The target was the E3 ubiquitin-protein ligase HERC2 from Symbiodinium, possibly a single domain of it.

Target sequence: MTSGGDSREVEGELVGVKNIVASEESFAAIRSDGSVVTWGQGGGRDLSAVRHQLHGIQWMAATDAAFAAARMDGRVVTWGSPESGGDSLDVQPHLREVVHIWSTARAFAALRQDGSVVTWGAAEYGGDCCHVQAQLCDVLEVAASHAAFAALRADGKVVSWGSAAAGGDSKEVEEQLIEVRHLAASSGAFAALTAGGRVVAWGSPEAGGDCTGVPDAL

Starting minibinder: MLSIFDKLFQIAKAKRKRYSDKEIKKELKKIGEQLLPIIGEGDIEITFPNGKTFKIIMKDGEVEVYQIN

Computed backbone of the complex, before any changes:
Amino acid sequence: MTSGGDSREVEGELVGVKNIVASEESFAAIRSDGSVVTWGQGGGRDLSAVRHQLHGIQWMAATDAAFAAARMDGRVVTWGSPESGGDSLDVQPHLREVVHIWSTARAFAALRQDGSVVTWGAAEYGGDCCHVQAQLCDVLEVAASHAAFAALRADGKVVSWGSAAAGGDSKEVEEQLIEVRHLAASSGAFAALTAGGRVVAWGSPEAGGDCTGVPDAL
Amino acid sequence: MLSIFDKLFQIAKAKRKRYSDKEIKKELKKIGEQLLPIIGEGDIEITFPNGKTFKIIMKDGEVEVYQIN
């Protein structure tokens, strides 16, 4: 009996569900009491190693094969494929006072209450922000493409990292990324709306990385 | 009942290349008609691997779907 194939087992666990988060292989759902249920296949289904930590869950994010769950006390629980962000052990000391989590296909970025950002997962998907860590301060929000992140700072500047082909390199538009108010992402690109009403885009041209149109999410 | 999750898996696996946001909303409306009665609540959010989140709500007896991001 597979949990993904038996609707009667899943139906009983869905009572009180408020959010469902999907990976490519499995689902995870938050129930009203803050508990988590999973179904489907792959490593994201198996909660056994982390079940005792899965309480008070407010939101979750998923990569292709892993989940990250944010608890009300500001801690983060991860599970699923280690190569896709399921292993957060090395950054757990920093996963405190987390207010939101975004994901690429194989990495997570967590925003902390103090405006700092913690990343983990595959480095080429944005799991390593080391080279921009000093710039990741006073962050208000993060946007994610399939392999890159962009962070909007309170001073209106934007910091990008991850795959350059997916928007991880904003150097060519850096001088235009001033007084940014909003960020949007597509699969391979980012767009920023400035206080002056200009749209600045970067990343893959096929994914909307040029400035020829209005951004989808703005 | 199994078919609603099978479709959600198809959408999650296809990422962007197979389903537009409009097509995803259409499928989520059908799914919500089966899912909302089971969960016992008036709304639910579903987040896909690319981070896109859709809210499914019962409004005036009809299922409505909104993209949040």

All structures and binding outcomes here were computed, and none was measured in an assay.

Our calculations indicated that Gly40Lys favored complex formation with the target. Position 40 lay in the loop after the binder's second helix, and neither glycine nor lysine kept a steady hold on the target there, so the contacts did not explain the gain. This became the working design.

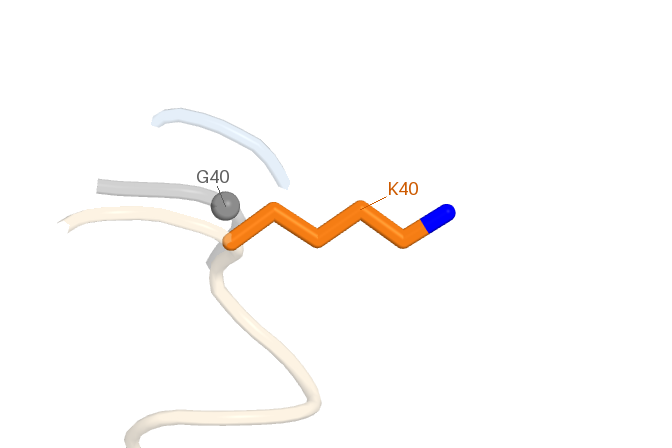
Gly40Lys, with no target residue near enough to draw; close-ups show the old side chain in gray, the new one in orange and target residues in blue. In every panel, a dashed line is a polar contact in that particular model; the text goes by what most predictions agree on, which may be fewer bonds.

Phe5Leu/Leu35Glu probably impaired binding severely, and the model could not place the binder reliably. Phe5, in the first helix, had packed against the target's Leu14, Phe27 and Trp39, while Leu35, in the second, had grazed the target's Leu14 and Ile20. Losing an aromatic ring or putting a charge beside this hydrophobic surface could each have been costly. Both swaps were dropped.

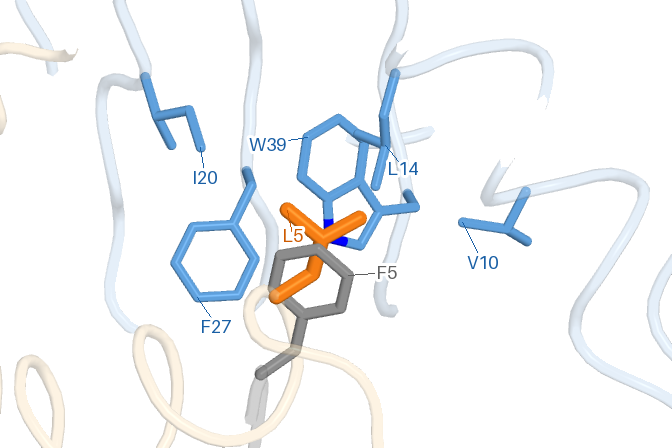
Phe5Leu laid onto the earlier design's pose, with the target's Val10, Leu14, Ile20, Phe27 and Trp39.

What Phe5Val produced was weaker predicted binding. No dependable pose emerged, and the swap was dropped. Valine is hydrophobic but short and a poor helix former, so it presumably could not replace the ring against the target's Leu14, Phe27 and Trp39.

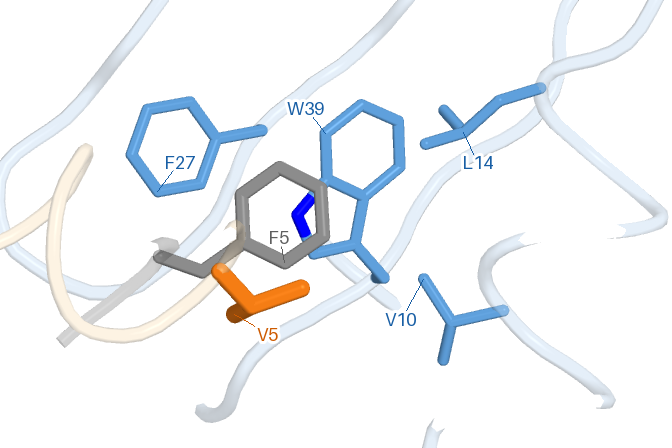
Phe5Val, with the target's Val10, Leu14, Phe27 and Trp39.

Calculations indicated that Met1His/Lys15Val was roughly neutral toward complex formation. Neither residue at the binder's N-terminus made a lasting contact. Valine at loop position 15 gave up the lysine's salt bridges to the target's Glu24 and Asp64, but the binder's neighboring Arg16 now paired with Asp64 and touched Ala105, which may have compensated. The working design was unchanged.

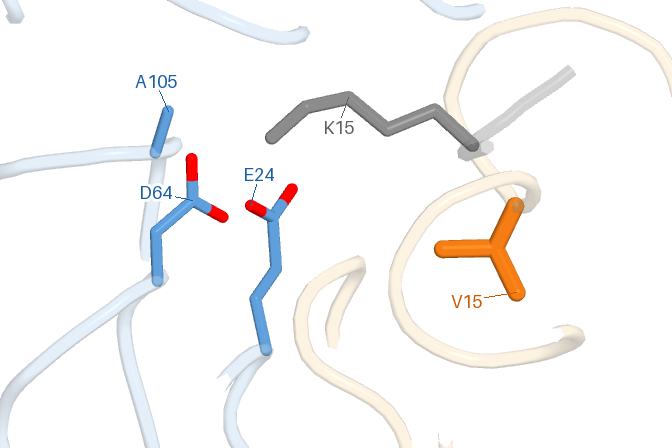
Lys15Val, with the target's Glu24, Asp64 and Ala105.

Pro49Asn probably made little difference to binding. The proline, in the loop after the binder's first strand, had rested on the target's Ala22 and Ser23. Asparagine, which has the backbone NH that proline lacks, formed a backbone hydrogen bond with Ala22, packed against Ala62 and Thr63, and hydrogen-bonded to Asp64. New polar bonds may only have repaid the cost of displacing water. The swap was not kept.

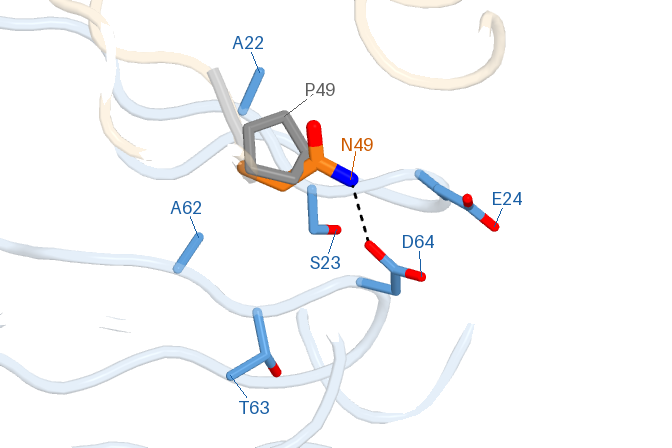
Pro49Asn, with the target's Ala22, Ser23, Ala62, Thr63 and Asp64.

Ile46Val produced much weaker predicted binding, left the pose uncertain and was discarded. Ile46 had only brushed the target's Ile20, too little to account for such a loss. However, it sat between the binder's Glu45 and Thr47, whose backbones paired with the target strand at Lys18, Ile20 and Ala22. Removing one methyl group may have loosened the packing that held the binder's strand in place.

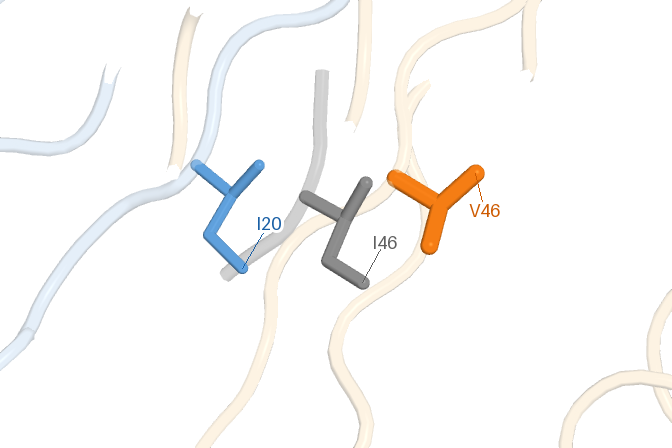
Ile46Val laid onto the earlier design's pose, with the target's Ile20.

According to the calculations, Phe5Ala strongly disfavored complex formation. The binder found no reliable position, and the swap was rejected. Alanine suits a helix well, so the likely problem was the missing bulk against the target's Leu14, Phe27 and Trp39.

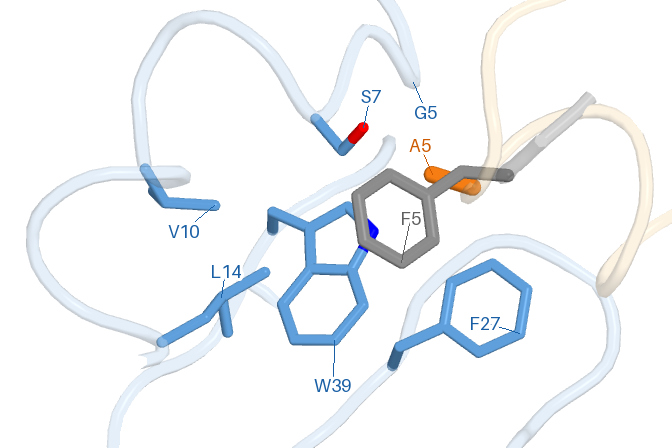
Phe5Ala, with the target's Val10, Leu14, Phe27 and Trp39.

Met1Tyr/Glu41Ile probably impaired binding greatly, and no trustworthy pose remained. Met1 had lacked a steady contact, whereas Glu41, in the loop leading into the binder's first strand, had lain against the target's Gly16. A branched, hydrophobic isoleucine may have suited that loop poorly, although its effect could not be separated from the tyrosine's. Neither swap was retained.

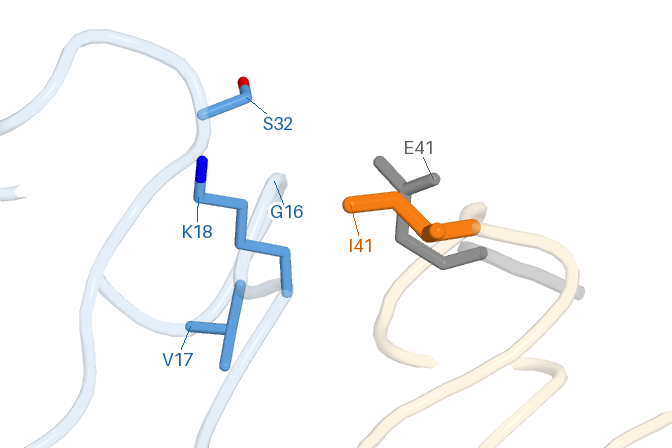
Glu41Ile, with the target's Gly16, Val17, Lys18 and Ser32.

What Phe9Glu/Ala12Asn produced was tighter predicted binding. Both positions lay in the first helix. Phe9 had covered the target's Glu24 through Phe27 and Gly40, whereas glutamate touched only Phe27. Ala12 had scarcely reached the target, but asparagine hydrogen-bonded to the backbone of Ser23 and Glu24 and packed against Phe27.

The pose shifted too. The binder's Arg16 and Lys17 replaced Lys15 in salt bridges to the target's Glu24, and Phe5 reached the target's Val10, while Lys13 left Glu24 and Glu45 lost its hydrogen bond to the target's Asn19. An amide is a natural partner for a loop's exposed backbone, but the gain belonged to the two swaps together. Both entered the working design.

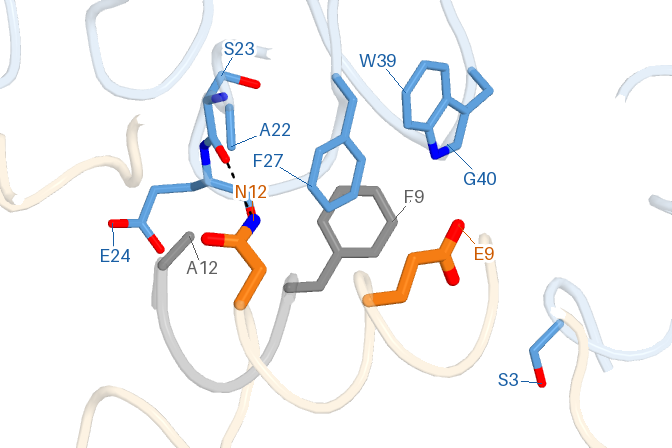
Phe9Glu/Ala12Asn, with the target's Ser23, Glu24, Phe27 and Gly40.

Our calculations indicated that Phe5Pro heavily disfavored complex formation. In the shifted pose, the ring had packed against the target's Val10, Glu11, Leu14 and Trp39. Proline removed that bulk and may also have distorted the first helix. The model could not settle on a pose, and Phe5 stayed.

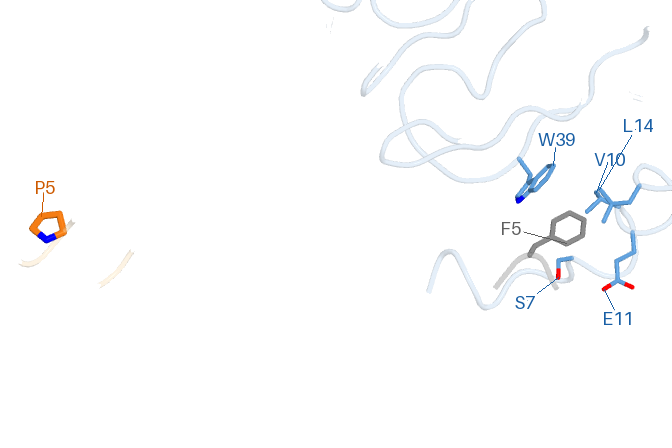
Phe5Pro laid onto the earlier design's pose, with the target's Val10, Glu11, Leu14 and Trp39.

Asp6Glu probably made no real difference to binding. Although it neighbored Phe5 in the first helix, position 6 had no persistent target contact with either residue, and the swap preserved the negative charge. Asp6 was kept.

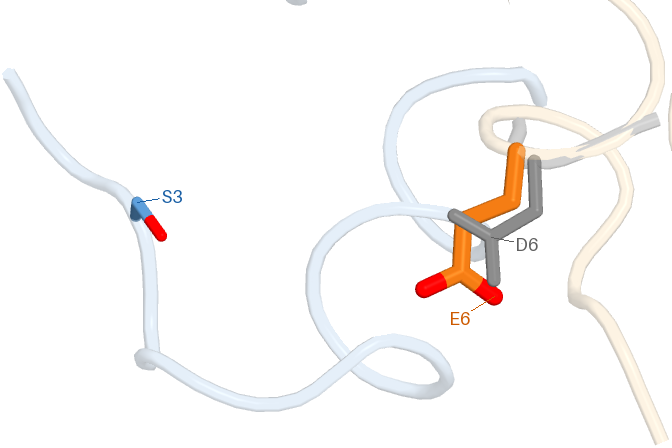
Asp6Glu, with the target's Ser3.

The predicted result of Arg16Lys was much weaker binding, with no convincing pose. Arg16, in the loop after the first helix, had formed a salt bridge with the target's Glu24. Lysine kept the charge, so the loss may have reflected arginine's longer reach and its flat guanidinium group, which can engage both oxygens of a carboxylate. The working design retained arginine.

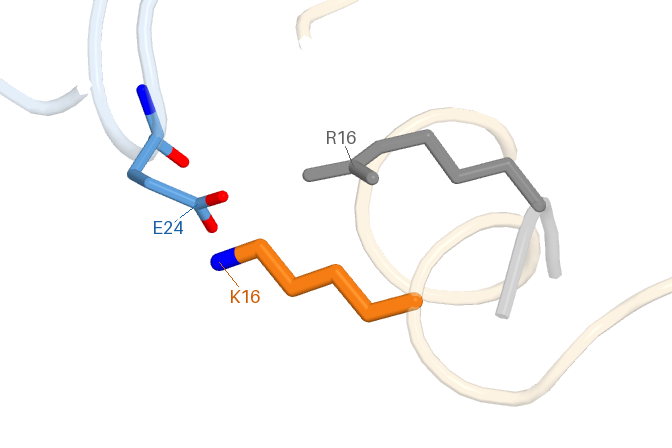
Arg16Lys laid onto the earlier design's pose, with the target's Glu24.

Calculations indicated that Pro49Val favored complex formation. Proline had packed against the target's Ala22, Ser23 and Glu24, and valine kept only Ser23 and Glu24. Elsewhere, the binder's Glu9 left the target's Phe27, and Lys17 lost its salt bridge to Glu24. The contacts offered no clear reason for the gain, though valine may have eased the loop backbone while keeping a compact nonpolar side chain. The swap joined the working design.

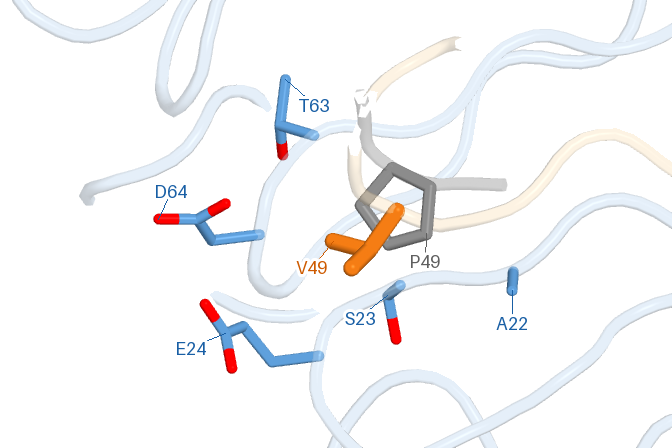
Pro49Val, with the target's Ala22, Ser23, Glu24, Thr63 and Asp64.

Leu8Lys/Asp21Pro probably impaired binding badly, and the binder adopted a different pose. Leu8, in the first helix, had packed against the target's Phe27, but lysine made no stable contact. Position 21, in the second helix, stayed off the target with either residue. Trading a hydrophobic contact for a charge was a plausible cause, though the proline could also have disturbed the fold. Both swaps were dropped.

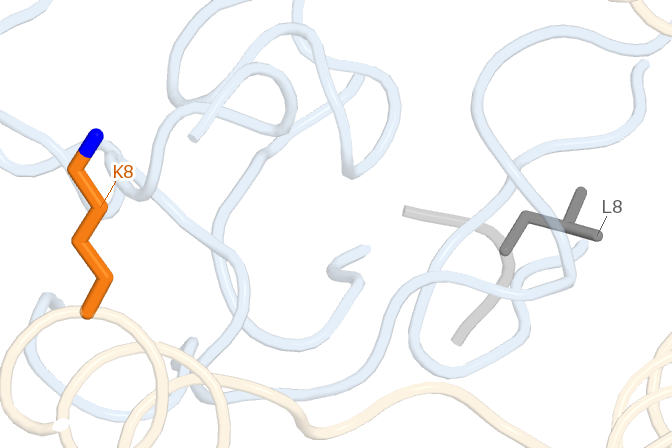
Leu8Lys, with the old binder laid onto the new pose and no target residue near enough to draw.

What Asn12Leu/Lys22Ile produced was far weaker predicted binding. Leucine still touched the target's Phe27 and added Glu25 and Ser26, but its side chain could not make asparagine's hydrogen bond to the Ser23 backbone. The binder's Thr47 also lost its packing against the target's Val21, and new contacts from Ile4, Glu9 and Arg16 did not make up the deficit. Position 22, in the second helix, made no steady contact before or after. This pointed toward the lost hydrogen bond without isolating it, and neither swap was kept.

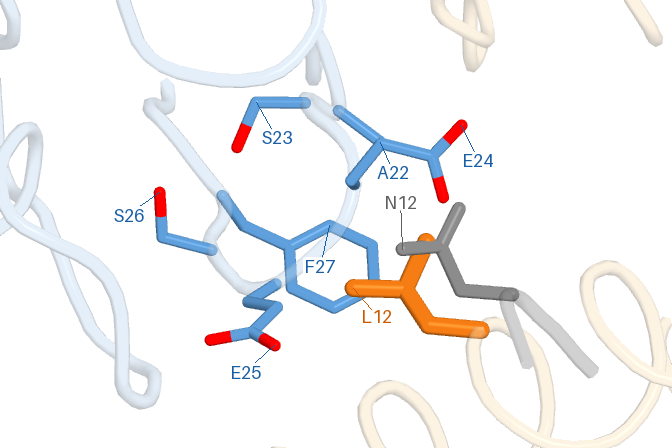
Asn12Leu, with the target's Ser23, Glu24, Glu25, Ser26 and Phe27.

By our calculations, Ile4Val favored complex formation. Neither residue at this position in the first helix contacted the target consistently. The new packing appeared elsewhere, with the binder's Ile39 against the target's Val17 and the binder's Lys40 against Val15. The smaller side chain may have let the helices settle differently, making the benefit indirect. The swap was carried into the working design.

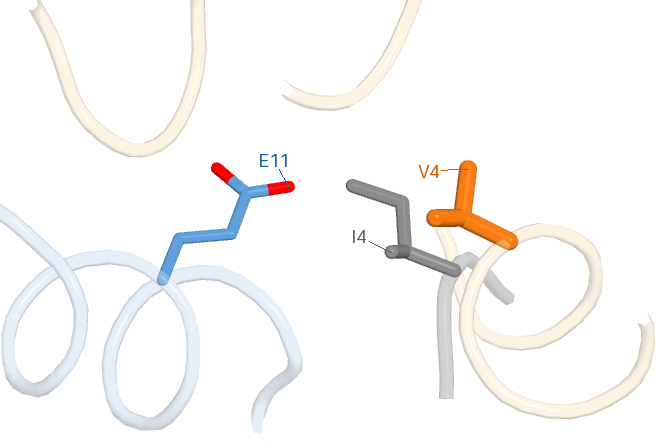
Ile4Val, with the target's Glu11.

Phe5Pro, tried again on this working design, probably impaired binding severely. The ring had lain against the target's Val10, Leu14 and Trp39, and without it the pose was once more unresolved. The intervening swaps had evidently not made the position tolerant of proline, and phenylalanine was retained.

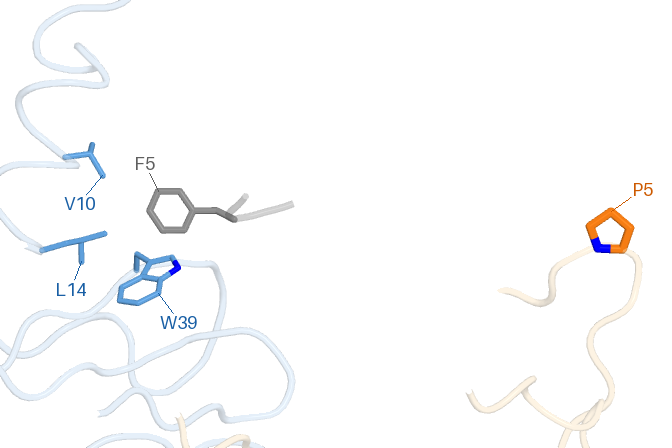
Phe5Pro laid onto the earlier design's pose, with the target's Val10, Leu14 and Trp39.

Ile44Val left predicted binding essentially unaltered. Isoleucine, in the first strand, had packed against the target's Val17, Lys18 and Ile20, and valine lost only Val17. Both residues are branched and suit a strand, and the remaining packing seemed to suffice, in contrast to the same swap at position 46. The working design kept Ile44.

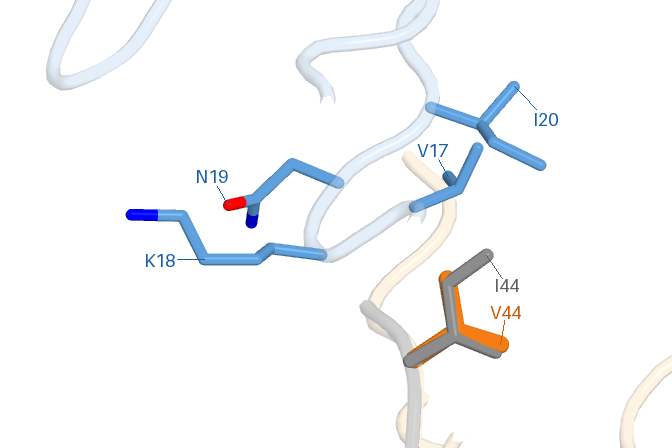
Ile44Val, with the target's Val17, Lys18, Asn19 and Ile20.

The best design overall carried Ile4Val/Phe9Glu/Ala12Asn/Gly40Lys/Pro49Val. It was predicted to bind far better than the starting minibinder, and its interface was modelled with confidence.

Final sequence: MLSVFDKLEQINKAKRKRYSDKEIKKELKKIGEQLLPIIKEGDIEITFVNGKTFKIIMKDGEVEVYQIN

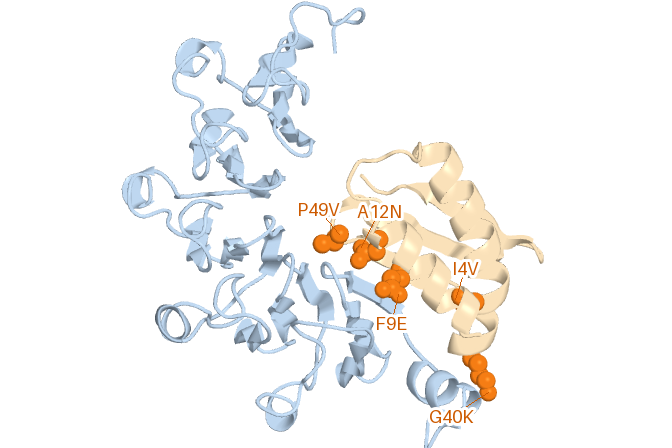
The whole final complex, with the target in pale blue, the binder in pale orange and the side chains that differ from the start as orange spheres.

Taken together, the predictions favored a binder that covered the target's hydrophobic patch and paired with its strand. The patch called for a large aromatic side chain at binder position 5, against the target's Val10, Leu14 and Trp39, and every smaller replacement tried there fared worse. Nonpolar residues completed the cover, with Leu8 on the target's Phe27 and Ile38 and Ile39 on its Leu14. The binder's Glu45 and Thr47 supplied backbone hydrogen bonds to the target's Lys18, Ile20 and Ala22. Alongside them, position 46 preferred isoleucine, while position 44 accepted valine as well.

Around the target's Ser23 and Glu24, the predictions favored a hydrogen-bonding side chain at binder position 12, introduced together with Glu9, and valine at position 49. They also favored positive charge in the nearby binder loop. Lys15 made the salt bridge to the target's Glu24 in the final model, although arginine at position 16 had been much preferred to lysine when tested. Val4 and Lys40 helped for less obvious reasons.

The swaps to avoid, by these predictions, were shrinking Phe5 or Ile46 and replacing Arg16 with lysine. Charges at positions 8 or 35, proline at 21 and hydrophobic replacements at 12 or 41 were also suspect, though each was tried only alongside another swap.